Client: Which surface of the target does this 70-residue minibinder cover?

The target, a DUF4494 family protein from Flectobacillus: MATWFLGKISHPTLDEQNIQRINREVYLVDAVSFTDAEAQLIRKLQGDIPHLKVEGVSKIKLSEVFMEGNDGLFFKMRVLYISFNERTQKEVYTPHTMLINAENPGDAYVLLKQKLGALNDYKITDINQSPIVRILAYEDSEKLEKIA

The starting binder: GSFRITAAEAEEIRASLVEVYGEERAAGWVDKIEDEELPDFLAAVNYGFIANNPVLVEYREKRRAQLRAQ

Predicted complex (target, then binder):
């Protein structure tokens, strides 16, 4: 079961002129707690990112995360499912936030509609480029038993 | 549907995309979108220049008002 966290990190780099700059990046982390999310950020990134500093970890509610590859950008999509309440005789709009990997907002829209299909009544109402640069999936030696 | 932008408004937005991003990049955004979905897609884009287009801002505000009244 995935519980998603946003991990904000910083680290120094040198530009082409050897001037130090502080880069700030956001990662999406599959973790069981805030402490676990921070530990995964350090463990998975420290080897590649010298002087990594974890600036913050926050929880984010995502109904779906679609990871078709690791290239391109991530788009935060708002989807409104439309249903009918028989008691009130009114349409009900149920919002969901979903994340999808795509190269541009048009591809994100098309791919998301492919994933959601045509059988449900919904509208994609907002498409925003997410600052997430990479998703860190949970890796555990016992993963096969839990997933299987 | 009720809250669709007009074909003229959609074309104005498409032209604005070309002006800001160039033809190749703008085409990459919209060429895969079916004509009947293009108005909904353009209304949904909330990214950079297109998010501030006056036609889309008005359309999104009307849509949000309808949803609040449900």
């Amino acid at each position: 079961m995935a519980t998603w966290f946003l991990g904000k990190i910083s680290h120094p780099t040198l530009d082409e002129q050897n001037i130090q700059r502080i880069n700030r990046e956001v990662y999406l982390v599959d973790a069981v707690s805030f402490t676990d999310a921070e530990a995964q950020l350090i463990r998975k990134l420290q080897g590649d990112i010298p002087h990594l500093k974890v600036e913050g970890v926050s929880k984010i509610k995502l109904s779906e995360v679609f990871m078709e590859g690791n290239d391109g950008l991530f788009f935060k999509m708002r989807v409104l499912y439309i249903s009918f309440n028989e008691r009130t005789q009114k349409e009900v709009y149920t919002p969901h936030t979903m994340l999808i990997n795509a190269e541009n907002p048009g591809d994100a829209y098309v791919l998301l509609k492919q994933k959601l299909g045509a059988l449900n009544d919904y509208k994609i109402t907002d498409i925003n480029q997410s600052p997430i640069v990479r998703i860190l999936a949970y890796e555990d030696s016992e993963k096969l038993e839990k997933i299987a | 549907g009720s809250f669709r932008i007009t074909a003229a408004e959609a074309e104005e937005i498409r032209a604005s995309l070309v002006e800001v991003y160039g033809e190749e990049r703008a085409a990459g955004w919209v060429d895969k979108i079916e004509d009947e979905e293009l108005p909904d897609f353009l209304a949904a884009v909330n990214y950079g220049f297109i998010a501030n287009n006056p036609v889309l801002v008005e359309y999104r505000e009307k849509r949000r008002a309808q949803l609040r009244a449900q």

Consultant: It covers the target's helix from P105 to K113, the preceding loop residue N104, and a strand running from K123 to Q129. All structures and outcomes here are computed, with binding judged from predicted interfaces rather than measured.

Client: The starting design is our baseline, the best so far. What does I33M do? The binder's loop residue I33 touches the target's G106 and Y109.

Consultant: The modelled interaction gets much weaker. Methionine keeps Y109 but loses G106, although the binder's W29 gains contact with G106 and a hydrogen bond to N104. A longer, unbranched chain probably fits this spot less well.

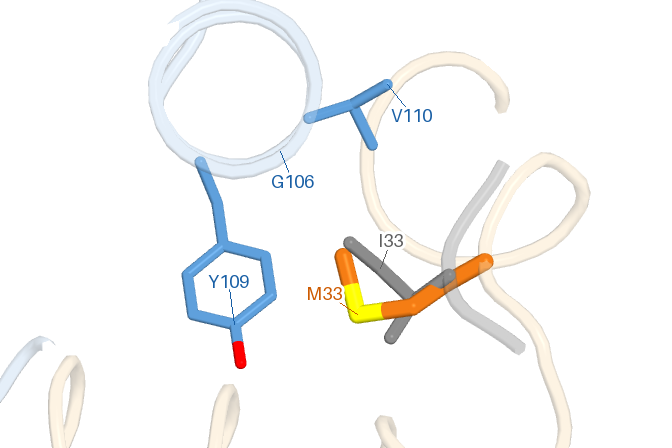
I33M near the target's G106, Y109 and V110, with the old side chain gray, the new one orange and target residues blue. Only one of the repeated predictions is pictured each time, with dashes for its possible hydrogen bonds; the text counts only contacts that most of the models share.

Client: And F41I? In the binder's third helix, F41 lies against the target's P105, G106, Y109 and I127.

Consultant: It scores below the baseline. Isoleucine reaches only Y109, the binder shifts, and its K32 loses a salt bridge to the target's D107. The phenyl ring seems to span helix and strand in a way isoleucine cannot.

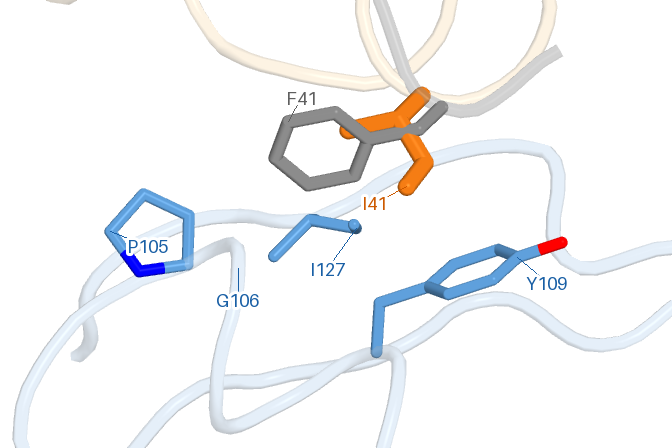
F41I with the target's P105, G106, Y109 and I127.

Client: What about A44D/R63H? The binder's A44, in helix three, touches T125, D126 and I127, with a backbone hydrogen bond to I127. Its R63, in helix four, touches T125 and hydrogen-bonds to that residue's backbone.

Consultant: That is a large predicted loss, with no reliable placement of the binder. Aspartate might repel the target's D126, and histidine might fall short of T125, but this pair cannot separate the causes.

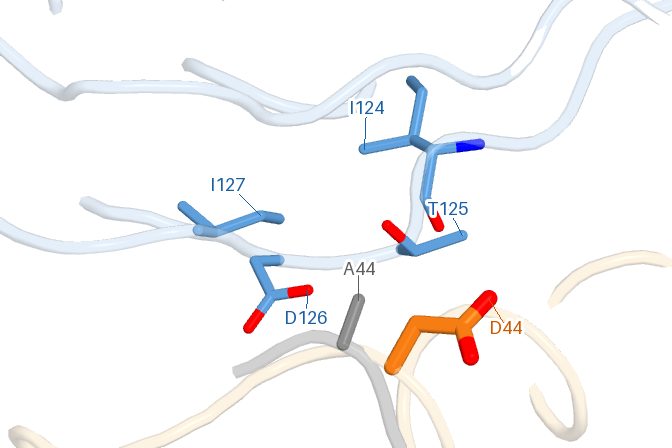
A44D beside the target's I124, T125, D126 and I127.

Client: How does A44S/Y47K fare? A44 has those same strand contacts, and the binder's loop residue Y47 touches the target's Q129.

Consultant: It is predicted to bind more tightly and becomes the baseline. Serine keeps alanine's contacts, while lysine has no consistent partner. The binder shifts: W29 trades P105 for G106, D107 and a hydrogen bond to N104, and K32 loses its salt bridge. Similar changes accompany F41I, so they hardly explain the gain, and neither mutation alone can take credit.

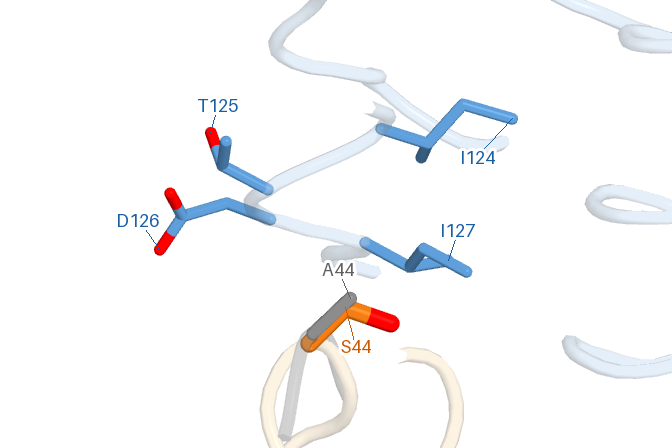
A44S beside the target's I124, T125, D126 and I127.

Client: On that baseline, the binder's I33 touches the target's Y109. What happens with I33V?

Consultant: The modelled interaction weakens. Valine still meets Y109, so the contacts give no clear explanation. With methionine also losing, isoleucine's particular size and shape may matter.

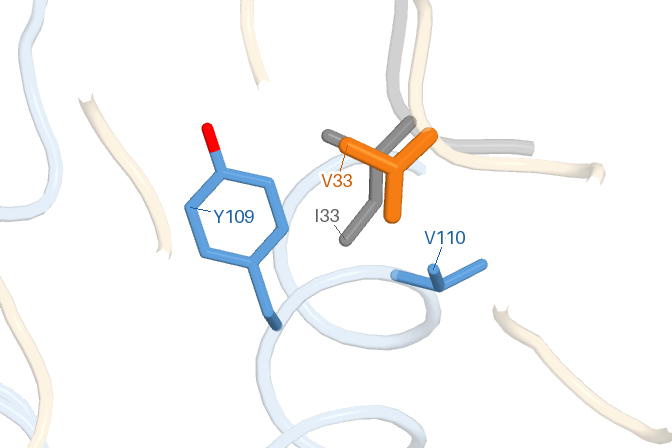
I33V near the target's Y109 and V110.

Client: And E37W? The binder's E37, in helix three, hydrogen-bonds to Y109 and forms a salt bridge with K113.

Consultant: This design scores below the baseline. Tryptophan rests against both target residues but makes neither polar bond, and the binder's W29 loses V110. Extra surface apparently cannot replace the charge pairing and hydrogen bond.

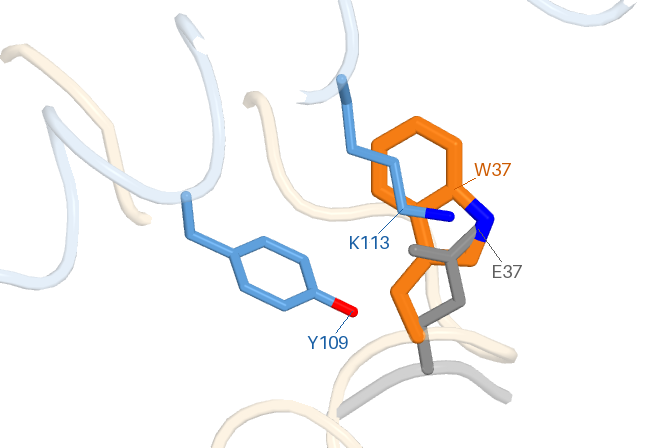
E37W with the target's Y109 and K113.

Client: What about R25A? In the binder's second helix, R25 only grazes the target's N104.

Consultant: The prediction is essentially unchanged, and the baseline stays. Alanine makes no lasting contact, suggesting that the arginine contributes little at the interface.

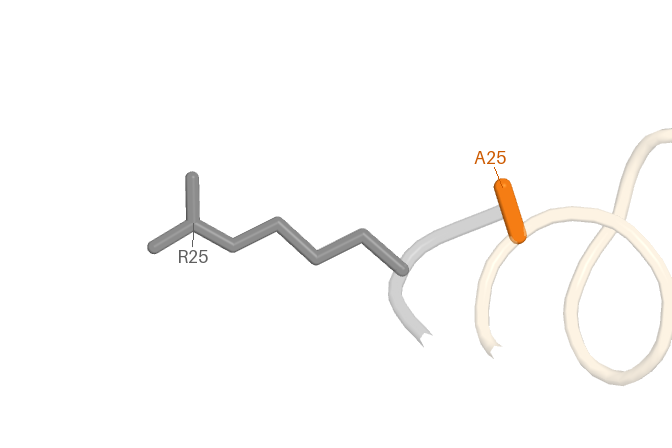
R25A, with no target residue close enough to be drawn.

Client: How about E37N, replacing the glutamate that bonds to the target's Y109 and K113?

Consultant: Predicted binding is far weaker, and the complex has no dependable arrangement. Asparagine can hydrogen-bond, but it is shorter and neutral, so polarity alone seems insufficient here.

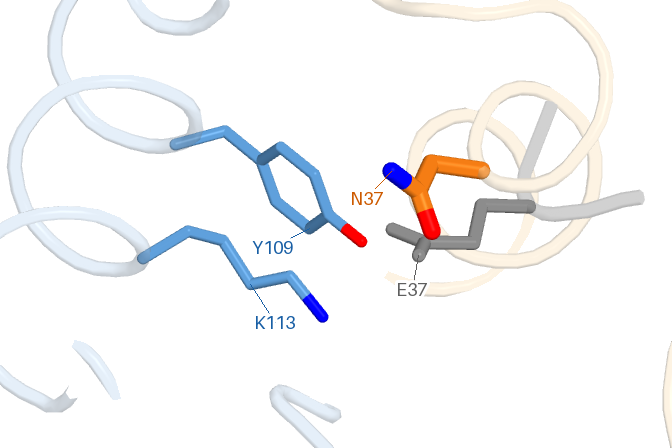
E37N with the target's Y109 and K113.

Client: What does G48R do? The binder's G48 sits in a loop, without regular contact with the target.

Consultant: It brings a predicted gain and is carried forward. Arginine has no consistent target partner either, but the binder's Y21 gains contact with N104, and its N46 makes a backbone hydrogen bond with I127. Replacing a flexible glycine may steady the loop, an indirect effect.

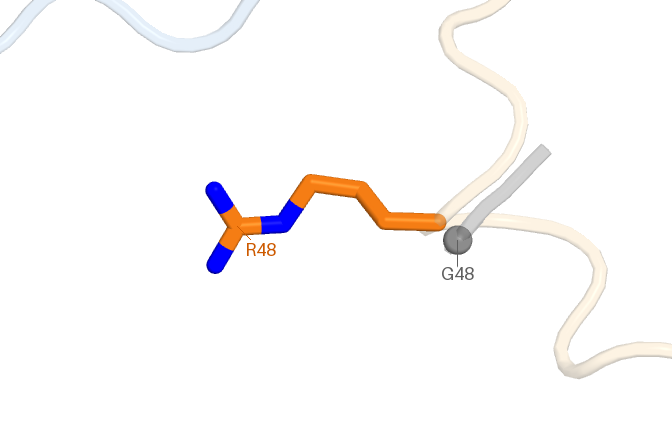
G48R, with no target residue near enough to be shown.

Client: And S44D? The binder's S44 touches T125 and shares a backbone hydrogen bond with I127.

Consultant: The design scores far below the baseline, and its position on the target is uncertain. Aspartate is thus damaging even without R63H. Its charge near the target's D126, or its extra bulk against the strand, could be responsible.

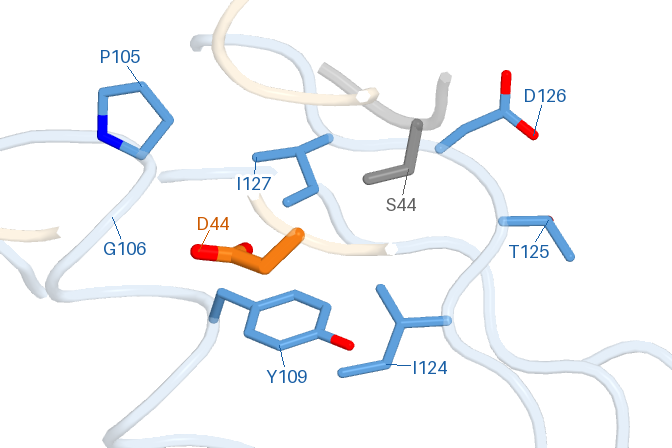
S44D laid onto the earlier design's pose, with the target's P105, Y109 and I124 to I127.

Client: What about E37K, at the binder's glutamate paired with Y109 and K113?

Consultant: The predicted loss is large, and no convincing binding arrangement emerges. Lysine would put a positive charge beside the target's K113, probably turning attraction into repulsion.

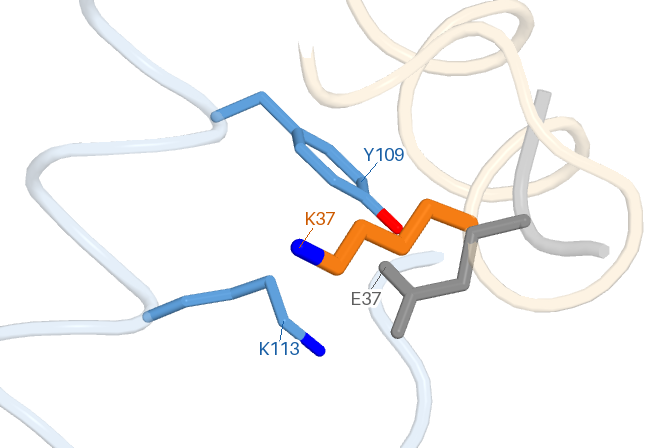
E37K laid onto the earlier design's pose, with the target's Y109 and K113.

Client: How does F41H compare? The binder's F41 still touches P105, G106, Y109 and I127.

Consultant: It is predicted to bind much more weakly, without a trustworthy placement. Histidine keeps a ring, but a smaller, more polar one, which likely suits this largely hydrophobic patch poorly.

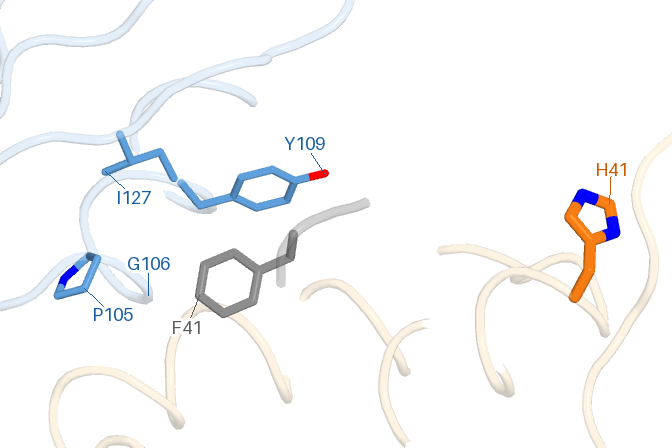
F41H laid onto the earlier design's pose, with the target's P105, G106, Y109 and I127.

Client: And F41S, replacing the same ring between the target's helix and I127?

Consultant: The modelled interaction gets far weaker, and the binder's position is unresolved. A small, polar serine would presumably leave the ring's space unfilled.

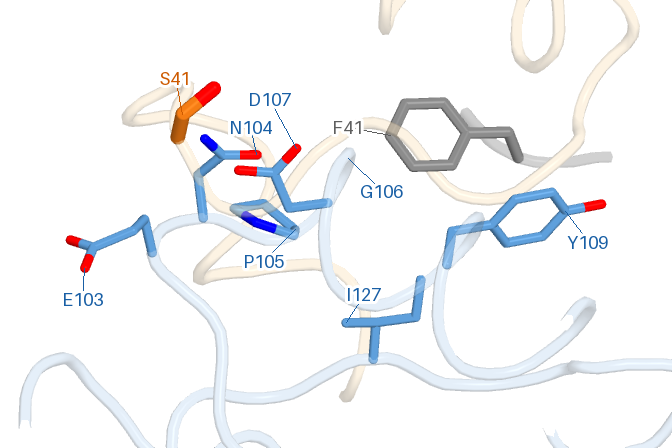
F41S laid onto the earlier design's pose, with target residues including P105, G106, Y109 and I127.

Client: What happens with I33L/S44Y? The binder's I33 touches Y109, while S44 touches T125 and bonds to the I127 backbone.

Consultant: The pair scores far below the baseline, with no reliable model of the complex. Tyrosine could crowd the target's strand, and leucine branches differently from isoleucine. Either or both may be at fault.

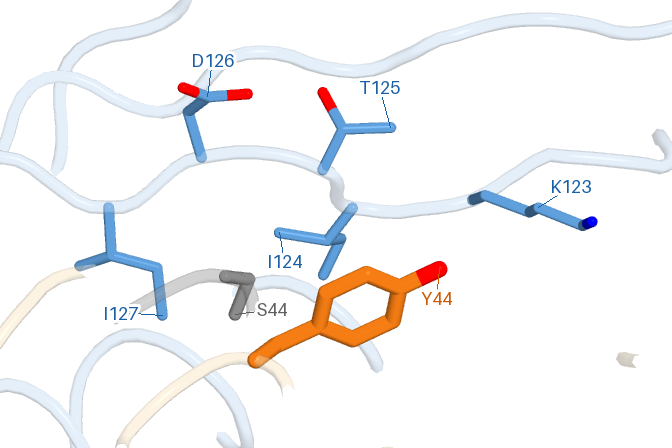
S44Y beside the target's strand from K123 to I127.

Client: What about Y21F? In the binder's first helix, Y21 lies against the target's N104 and P105.

Consultant: The modelled interaction gets stronger, making this the baseline. Phenylalanine touches the same residues, so the contacts alone do not explain it. Perhaps the ring sits more comfortably against proline without a hydroxyl that needs water or a bonding partner.

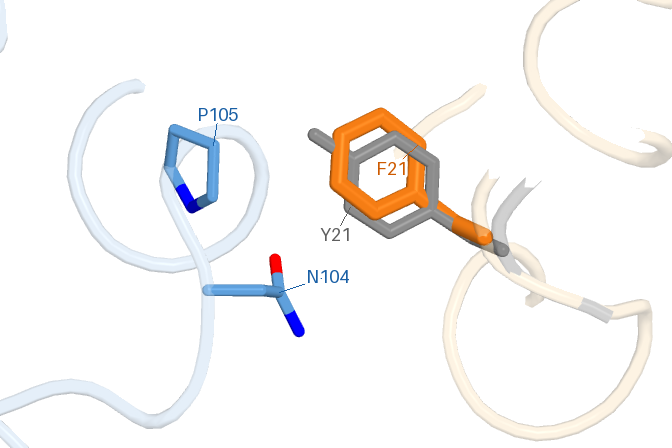
Y21F with the target's N104 and P105.

Client: And F41K? On this baseline, the binder's F41 again meets P105, G106, Y109 and I127.

Consultant: That gives a large predicted loss, with no credible placement. Lysine has a hydrocarbon stem, but it lacks the flat ring and would likely bring a charge into a nonpolar patch.

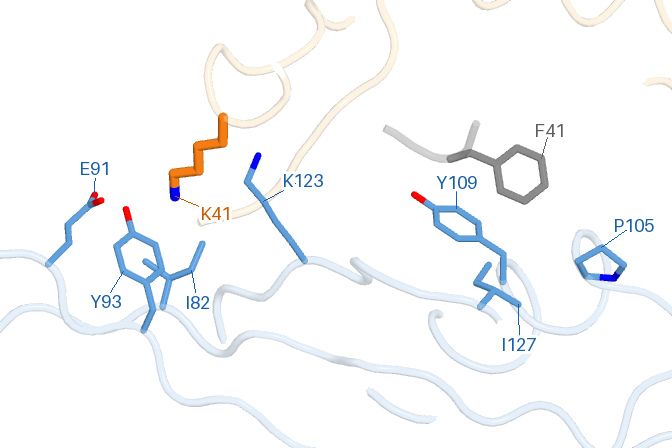
F41K laid onto the earlier design's pose, with target residues including P105, Y109, K123 and I127.

Client: How about F41Q/S44H? The binder's F41 covers that same patch, and S44 touches T125 and I127, keeping its backbone hydrogen bond.

Consultant: Predicted binding is much weaker, and the complex cannot be modelled with confidence. Glutamine removes the hydrophobic ring, while histidine adds bulk beside the strand. Both are plausible causes, but neither is isolated.

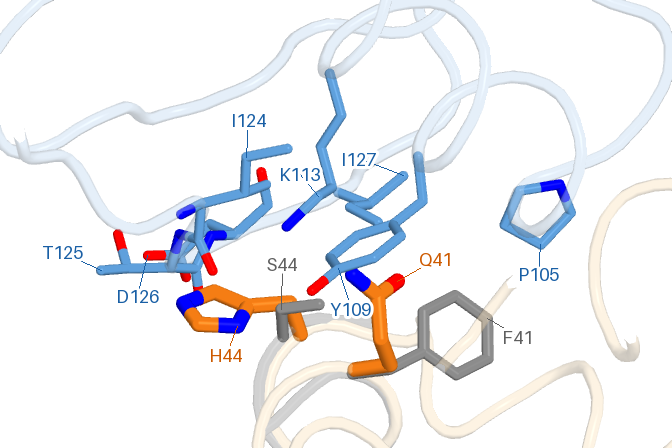
F41Q/S44H laid onto the earlier design's pose, with the target's P105, Y109, K113 and I124 to I127.

Client: Which design comes out best overall?

Consultant: The one carrying Y21F/A44S/Y47K/G48R, which scores far above the start and has a confidently predicted interface.

Its sequence: GSFRITAAEAEEIRASLVEVFGEERAAGWVDKIEDEELPDFLASVNKRFIANNPVLVEYREKRRAQLRAQ

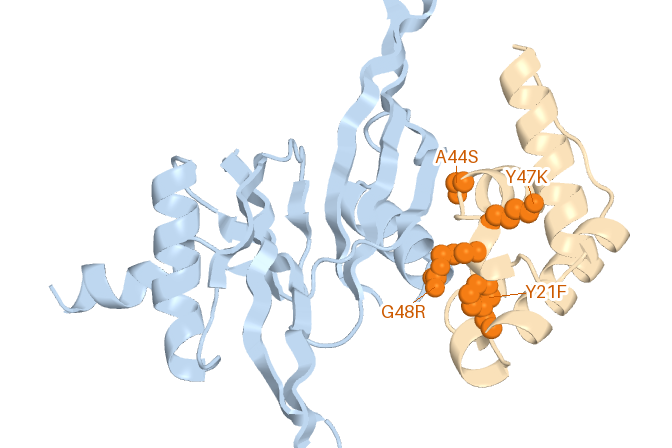
The final complex, with the target pale blue, the binder pale orange and side chains that differ from the start as orange spheres.

Client: So what does this target want from a binder?

Consultant: The predictions favor hydrophobic cover on the target's helix, with a charge pair at its edge. On the binder, that means F41 spanning P105, G106, Y109 and I127, isoleucine at 33 against Y109, and phenylalanine over tyrosine at 21 against N104 and P105. Glutamate at 37 supplies the bonds to Y109 and K113. W29 also covers the helix, though no mutation tests it.

Along the target's strand, they favor a small, neutral residue at binder position 44, with both 44 and 46 making backbone hydrogen bonds to I127. Arginine is preferred to glycine at 48 despite lacking a direct partner, and position 25 tolerates alanine.

The changes to avoid are replacing the ring at 41 with an aliphatic, polar or charged side chain, removing or reversing the charge at 37, lengthening or shortening the side chain at 33, and placing aspartate at 44. Bulky residues at 44 also look unfavorable, although that evidence comes only from paired mutations.